The starting design is a 93-residue minibinder that lays a strand and a helix against its target, the molybdopterin-dependent catalytic subunit of the Paraburkholderia DMSO/TMAO reductase YedYZ, or possibly one domain of it. None of these binders has been made or tested; structures and outcomes alike are computed.

Target: MITCDQLIFIITSEIPGLVHGRDFLAGHPLDAAGNQKEEPFILQWKSTAAREPDVKALIARWPDYESAYAERNARMRRDHLLKQCDWSQGVDVPAALREKYVAYRQALRDVPQQAGFPADITWPQLPEGTAQ

Starting binder: GIEKYYLGGAGKPGDVNPENGVYSDDPNNLYNMEKEEKLDVILALLKYIKKREKLSEEDKEEAIEYAISLFTDDEEKDLFDEEDIEKMRKVLN

Predicted starting complex, target first:
């Protein structure tokens, strides 16, 4: 069973230029505990540039996208962590503190170069010893 | 009661799920949509619920409140006016 976010990834990979929200919407039903109950579905298909795909066929192709999806998620986490410490590069930040964050930020930029990427990632630790 | 759903890319500010790669600033995050786009999604969801379930009059009002709650927090609960609510009711009739 895949999530609707995984289905969205397959759709936008197979039909370049489609934007989730603008061109189509996907979802999946939840049980009483809030866990996914069933396979995802297309709630709305708005695009006129492409025909609505067969969801079962897309789900069947998930193994072809699993590694690319993991890479996407890792790059998004890296970009998010970089954004969370953008303040550290401000002109008013003390030089010693700035330099510690320069090293941390470089380690984040180098995450895609790790031998285990994207399946096995060592995430850099914050200079102040606080985990993200 | 009515059946509940997760809509793709739906995340409120501060909701972070690194396993799904959905962050509050993700361009696929439906919460960042403009009001008119949020209304379109709500109407589509209400149509979908109507097709899947037989809704009592109480269920219809519950479904409207639920669909609104996906795109609003306590600070935005007046986002949709009476005209918008009437459109939601018309979809369920």
């Amino acid at each position: 069973m895949i999530t609707c976010d995984q289905l969205i990834f397959i759709i936008t990979s197979e039909i370049p230029g489609l934007v989730h929200g603008r061109d189509f919407l996907a979802g999946h039903p939840l049980d009483a505990a809030g866990n996914q109950k069933e396979e995802p579905f297309i709630l709305q298909w708005k695009s006129t540039a492409a025909r609505e795909p067969d969801v079962k066929a897309l789900i069947a192709r998930w193994p072809d996208y699993e590694s690319a999806y993991a890479e996407r998620n890792a790059r998004m986490r890296r970009d998010h962590l970089l954004k969370q410490c953008d303040w550290s590069q401000g002109v008013d930040v003390p030089a010693a503190l700035r330099e510690k964050y320069v090293a941390y930020r470089q380690a984040l930029r180098d995450v895609p170069q790790q031998a285990g990427f994207p399946a096995d990632i060592t995430w850099p630790q914050l200079p102040e010893g606080t985990a993200q | 009661g009515i059946e509940k759903y997760y809509l793709g890319g739906a995340g409120k500010p501060g909701d972070v799920n690194p396993e799904n790669g959905v962050y509050s600033d993700d361009p696929n995050n439906l919460y960042n949509m403009e009001k008119e786009e949020k209304l379109d999604v709500i109407l589509a969801l209400l149509k979908y619920i109507k097709k899947r379930e037989k809704l009592s009059e109480e269920d219809k009002e519950e479904a409207i409140e639920y669909a609104i709650s996906l795109f609003t927090d306590d600070e935005e609960k007046d986002l949709f006016d009476e005209e918008d609510i009437e459109k939601m009711r018309k979809v369920l009739n």

The binder's first strand forms backbone hydrogen bonds from Lys4, Tyr6 and Gly8 to the target's Leu30, His28 and Ala26. On its first helix, Val41, Ala44 and Tyr48 cover the target's Leu25, Phe41, Leu43 and Gln44. Binder Glu3 and Arg52 form salt bridges with target Lys37 and Glu38. Each trial alters the baseline, the best binder so far.

Q: How does leucine in place of Ala44 change predicted affinity for the target?

A: It probably lowers it. Ala44, on the binder's first helix, lies against target Leu43 and Gln44, whereas leucine keeps only Gln44. The larger side chain seems to fit poorly here.

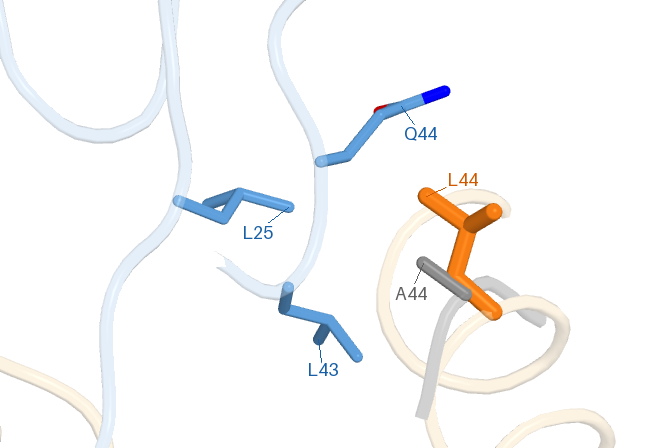
Leucine in place of Ala44 near target Leu25, Leu43 and Gln44, with the old side chain gray, the new one orange and target residues blue. These views use one predicted model apiece and draw its polar contacts as dashes; only those that persist from model to model count as bonds in the text.

Q: Suppose we swap in leucine for Val22 and serine for Ala44. Would that be an upgrade for binding?

A: Yes, a predicted upgrade. On the binder's third strand, Leu22 reaches target His80, where valine had no steady partner. Ser44 retains alanine's contacts and hydrogen-bonds to target Gln44, as binder Asp40 now does too. A small hydroxyl plausibly suits that amide, though either change could be responsible. Both enter the baseline.

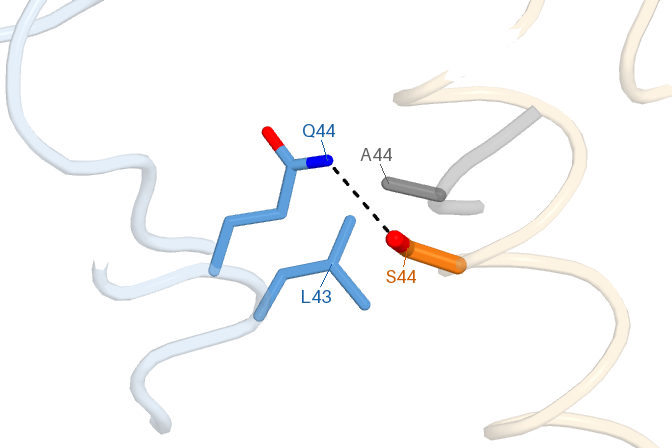
Serine in place of Ala44, beside target Leu43 and Gln44.

Q: Is the variant with alanine in place of Glu3 and phenylalanine in place of Leu7 an improvement or a regression in binding?

A: Neither; it is predicted to be on par. Alanine removes a loop salt bridge to target Lys37, along with a like-charge approach to Glu38. On the first strand, Phe7 extends leucine's contact with target Leu25 to Ala26, Gly27, Phe41 and Leu43. Gains and losses may cancel, and the baseline stands.

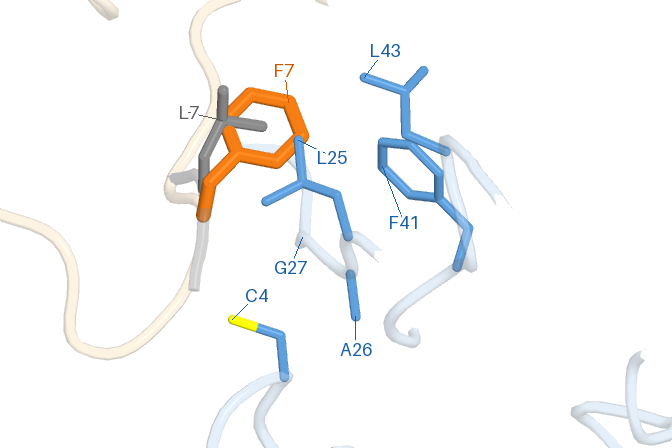
Phenylalanine in place of Leu7, among target Leu25, Ala26, Gly27, Phe41 and Leu43.

Q: What do glutamate in place of Leu45 and valine in place of Tyr48 do to affinity?

A: They probably lower it sharply. On the binder's helix, Val48 keeps target Leu43 but loses tyrosine's contact with Phe41, and Glu45 gives up leucine's faint touch on Leu43. Shrinking a ring and placing charge near a hydrophobic patch could both be costly.

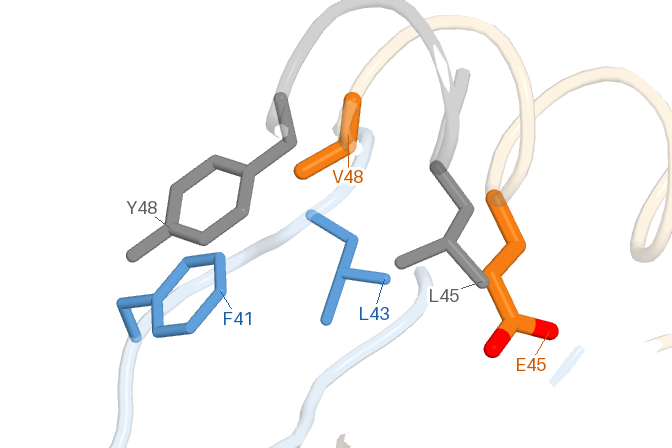
Valine in place of Tyr48 and glutamate in place of Leu45, near target Phe41 and Leu43.

Q: Would threonine in place of Leu7, with histidine in place of Tyr48, be an upgrade?

A: No, a predicted downgrade. Leu7 rests on target Leu25, while threonine only grazes its surroundings. His48 still meets target Phe41 and Leu43, but binder Gly8 loses its backbone bond to Ala26. Smaller, more polar side chains may cover this surface less well.

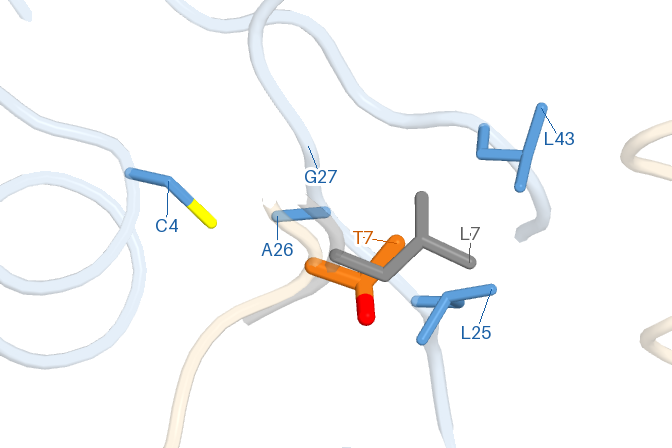
Threonine in place of Leu7, near target Cys4, Leu25, Ala26, Gly27 and Leu43.

Q: Do aspartate in place of Asn17 and tyrosine in place of Asn28 improve on the baseline or regress?

A: Neither; modelled binding is comparable. Position 17, on the second strand, has no steady target partner either way. In a binder loop, Tyr28 keeps asparagine's contact with target Val19 and adds Gly21 and Arg22, without evident benefit.

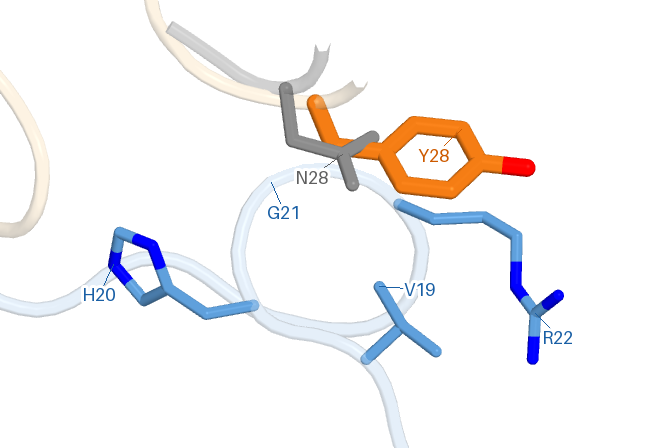
Tyrosine in place of Asn28, beside target Val19, His20, Gly21 and Arg22.

Q: How does lysine in place of Tyr6 affect affinity?

A: It probably leaves it unchanged. Lysine preserves this strand position's backbone bond to target His28 and its contacts with Cys4, His28 and Leu30. A salt bridge to target Asp5 replaces tyrosine's hydrogen bond. A long aliphatic stem can apparently stand in for the ring.

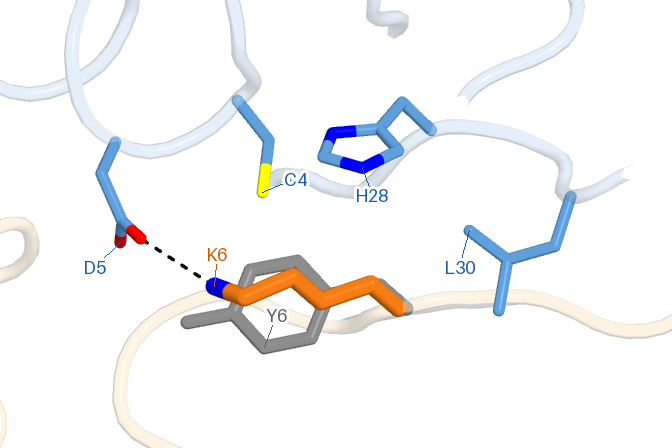
Lysine in place of Tyr6, with target Cys4, Asp5, His28 and Leu30.

Q: Suppose asparagine replaces both Tyr5 and Glu19. Is that an upgrade?

A: No, the prediction is more of a wash. On the first strand, Asn5 keeps target Phe41 but loses Pro29. In a loop, Asn19 meets target Thr3, where glutamate had no steady partner in this baseline. Binder Tyr6 also leaves target Asp5.

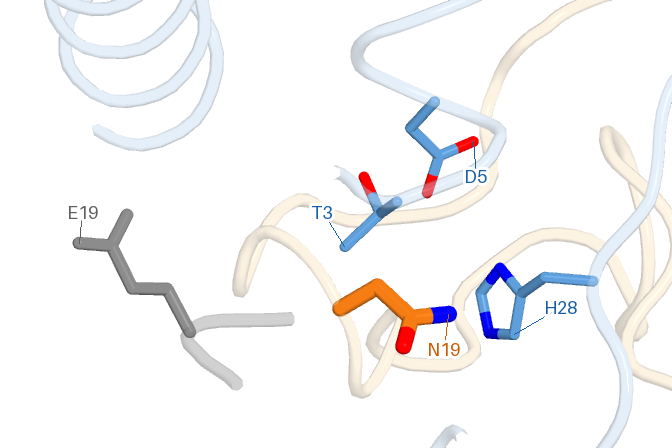
Asparagine in place of Glu19 near target Thr3, Asp5 and His28, with the old binder laid onto the new pose.

Q: With asparagine in place of Leu22 and phenylalanine in place of Ser44, does binding improve or regress?

A: It is predicted to regress. Asn22 loses target His80. Phe44 still touches target Leu43 and Gln44, but the hydrogen bonds to Gln44 from binder positions 44 and 40 disappear. This fits a preference for small residues at 44, although Asn22 may share the blame.

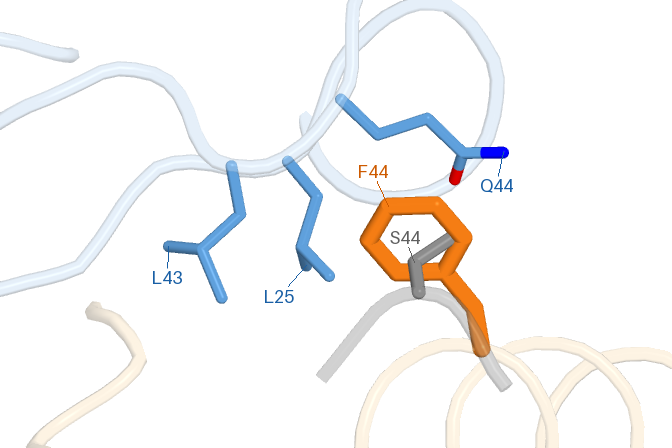
Phenylalanine in place of Ser44, near target Leu25, Leu43 and Gln44.

Q: How do histidine in place of Tyr6 and phenylalanine in place of Leu22 change affinity?

A: They probably leave it where it is. His6 keeps the backbone pairing and contacts with target His28 and Leu30, but loses Cys4 and Asp5. Phe22 rests against target His80 as leucine does. New polar links, including binder Asp40 to target Lys46, may compensate.

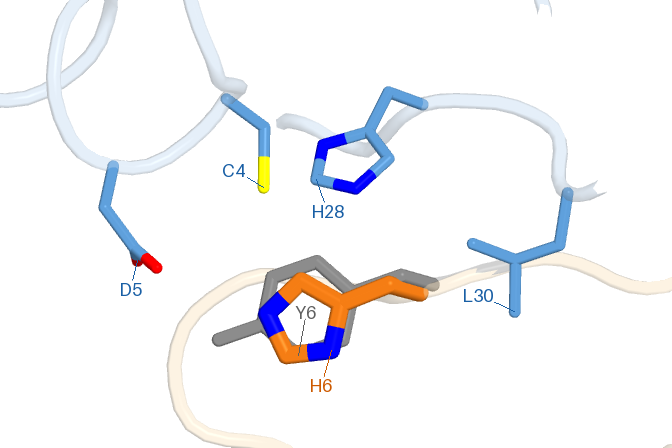
Histidine in place of Tyr6, with target Cys4, Asp5, His28 and Leu30.

Q: Would phenylalanine in place of both Leu22 and Tyr23 be an upgrade?

A: No, computed binding is about even. Phe22 shifts from target His80 to Met76, while Phe23 meets His80, where tyrosine only brushed Met76. These strand neighbours seem able to share out the same target helix in different ways.

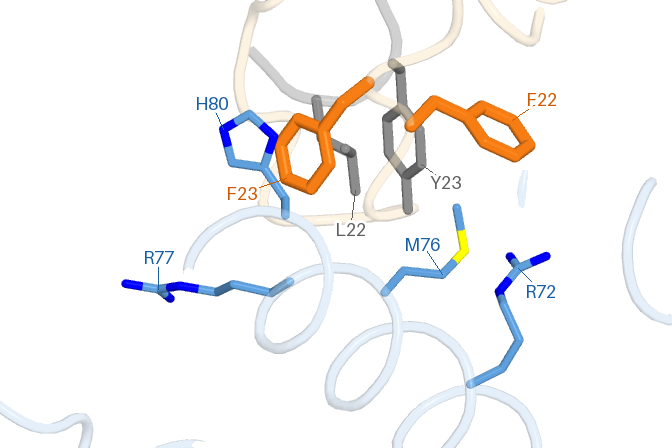
Phenylalanine in place of Leu22 and Tyr23 near target Arg72, Met76, Arg77 and His80, with the old binder laid onto the new pose.

Q: Are leucine in place of Asn20 and tyrosine in place of the binder's Leu30 an improvement or a regression?

A: Neither; the pair is expected to match the baseline. Both sit in loops. Unlike asparagine, Leu20 engages the target, touching Asp5 and bonding through its backbone to Arg72. Tyr30, however, loosens leucine's contact with target Leu25, perhaps offsetting that.

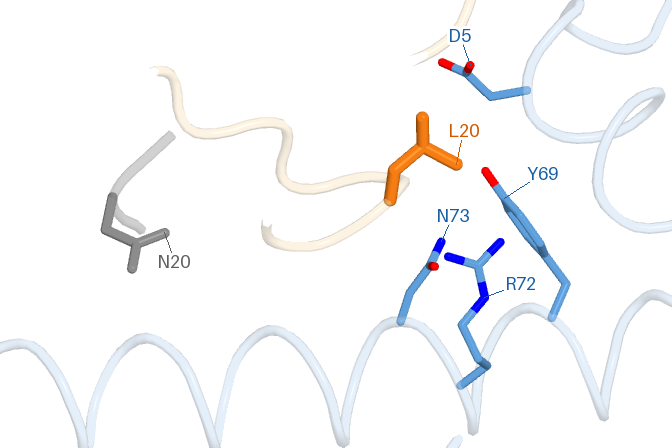
Leucine in place of Asn20 near target Asp5, Tyr69, Arg72 and Asn73, with the old binder laid onto the new pose.

Q: What does leucine in place of Gly8 do to affinity?

A: It probably makes little difference. Just past the binder's first strand, leucine reaches target Ile8 and His20, but glycine's backbone bond to Ala26 is lost, and binder Tyr6 leaves target Asp5. Hydrophobic contact appears to be traded for hydrogen bonding.

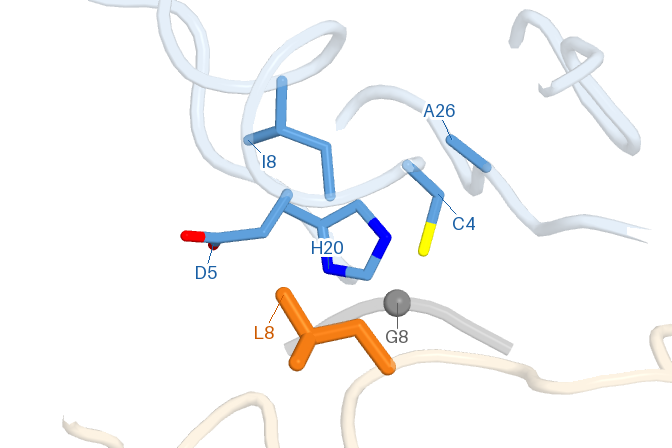
Leucine in place of Gly8, among target Cys4, Asp5, Ile8, His20 and Ala26.

Q: Suppose we swap in tyrosine for Gly8. Would that be an upgrade?

A: Yes, the prediction is an upgrade. Tyr8 keeps the backbone bond to target Ala26, lies against Cys4, Asp5, Ile8 and His20, and takes over hydrogen bonding to Asp5 from binder Tyr6. Binder Glu19 also engages target Thr3 and Cys4. Unlike leucine, tyrosine fills the site while retaining these polar bonds, which likely explains the gain. It joins the baseline.

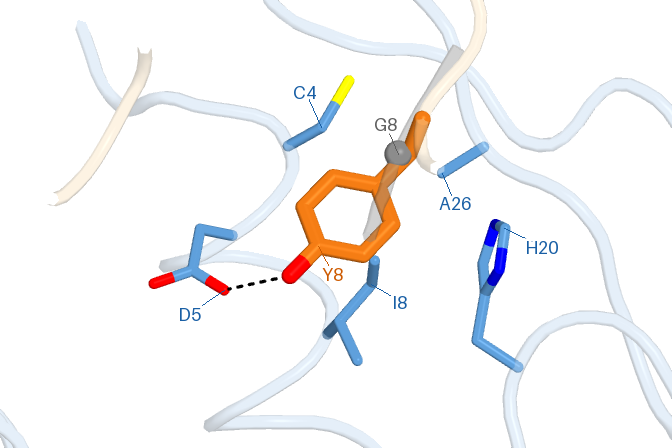
Tyrosine in place of Gly8, among target Cys4, Asp5, Ile8, His20 and Ala26.

Q: Is glycine in place of Asn17, with phenylalanine in place of Leu45, an improvement or a regression?

A: A predicted regression. Phe45 meets target Leu43 more fully than leucine, but Gly17 gives up a light touch on Asp5. Binder Asn20 also loses its hydrogen bond to target Asp5, and Leu22 leaves Met76. Glycine may loosen its strand, or the ring may crowd the helix.

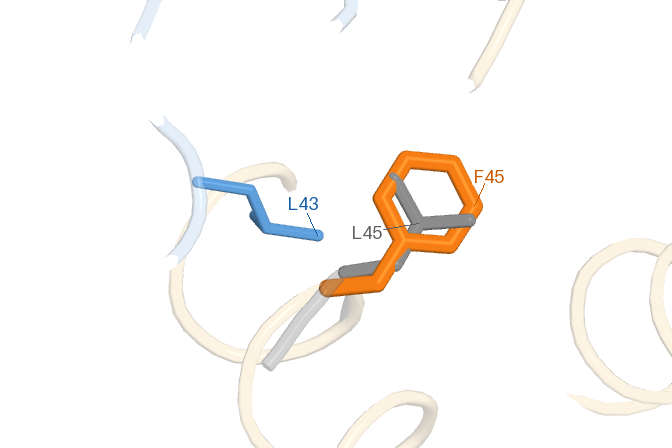
Phenylalanine in place of Leu45, beside target Leu43.

Q: How does valine in place of Tyr6 change affinity?

A: It probably lowers it. Valine retains the backbone bond and contacts with target His28 and Leu30, but falls short of Cys4. Histidine also lost Cys4 without a net penalty, albeit on an earlier baseline and with a companion change, so the contacts do not fully explain this.

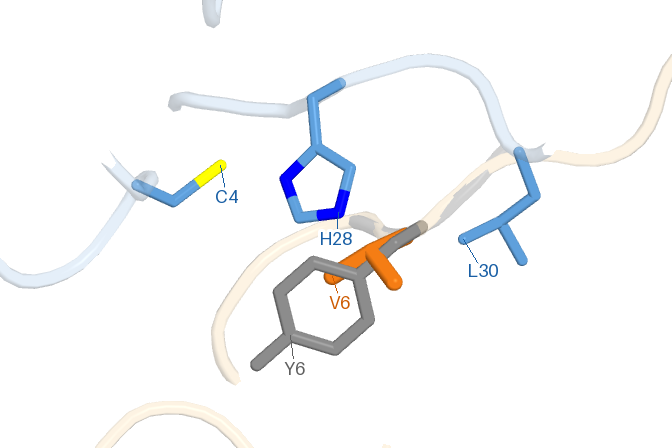
Valine in place of Tyr6, with target Cys4, His28 and Leu30.

Q: Would serine in place of Met33 be an upgrade?

A: No, it is modelled as a wash. This loop methionine only skims target Gly21, Leu25 and Lys46, and serine has no steady partner. There seems to be little to lose.

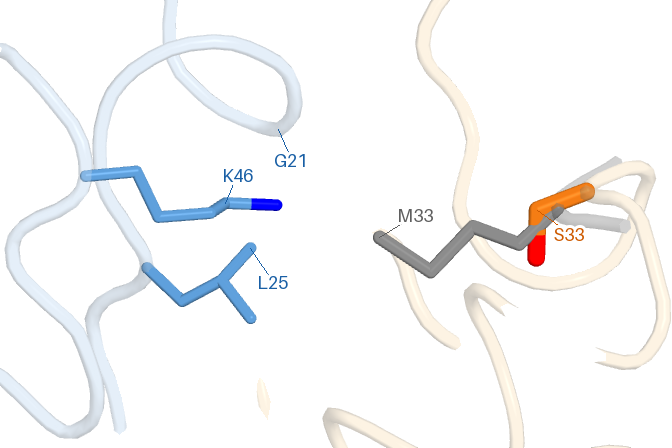
Serine in place of Met33, near target Gly21, Leu25 and Lys46.

Q: Does glutamine in place of both Glu3 and Leu45 bring an improvement or a regression?

A: Neither; predicted binding holds level. Gln3 trades the salt bridge with target Lys37 for hydrogen bonds to Lys37 and the Leu30 backbone, and removes the like charge near Glu38. Gln45 grazes target Leu43 as leucine does. Binder Tyr5 loses target Pro29 and Phe41 at no apparent net cost.

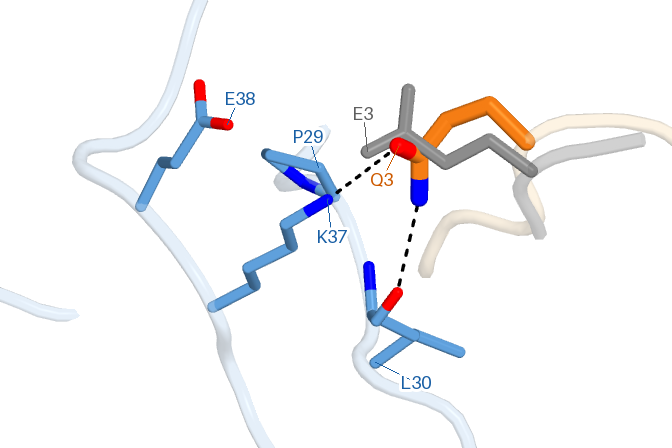
Glutamine in place of Glu3, near target Pro29, Leu30, Lys37 and Glu38.

The best design overall carries tyrosine in place of Gly8, leucine in place of Val22 and serine in place of Ala44. It is predicted to bind better than the start, with a confidently modelled interface.

Final binder: GIEKYYLYGAGKPGDVNPENGLYSDDPNNLYNMEKEEKLDVILSLLKYIKKREKLSEEDKEEAIEYAISLFTDDEEKDLFDEEDIEKMRKVLN

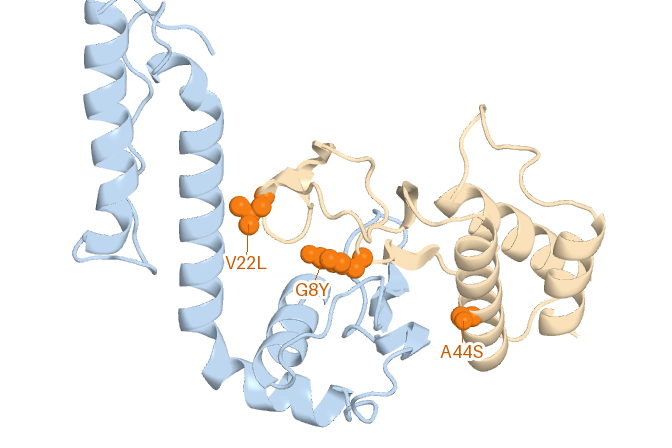
The final complex, with the target pale blue, the binder pale orange and side chains that differ from the start as orange spheres.

The predictions favor a binder that pairs its backbone at positions 4, 6 and 8 with target Leu30, His28 and Ala26. Tyrosine at binder position 8 has the clearest support, combining a ring against target Ile8 and His20 with a hydrogen bond to Asp5. Position 6 accepts tyrosine or lysine, while valine is disfavored.

On the binder's helix, the predictions favor a small residue at 44, with serine able to bond to target Gln44, and tyrosine at 48 against Phe41. Sizeable hydrophobic side chains seem to suit position 7, by target Leu25 and Leu43, and position 22, by the helix bearing Met76 and His80. Support for Ser44 and for positions 7, 22 and 48 comes from paired changes, so it is less certain.

The predictions argue against bulk at binder position 44 and, most strongly, against shrinking Tyr48 while putting a negative charge at 45. Extra contact at the fringes, as at 28, brings no predicted gain by default; the favored changes add contact while preserving the backbone pairing.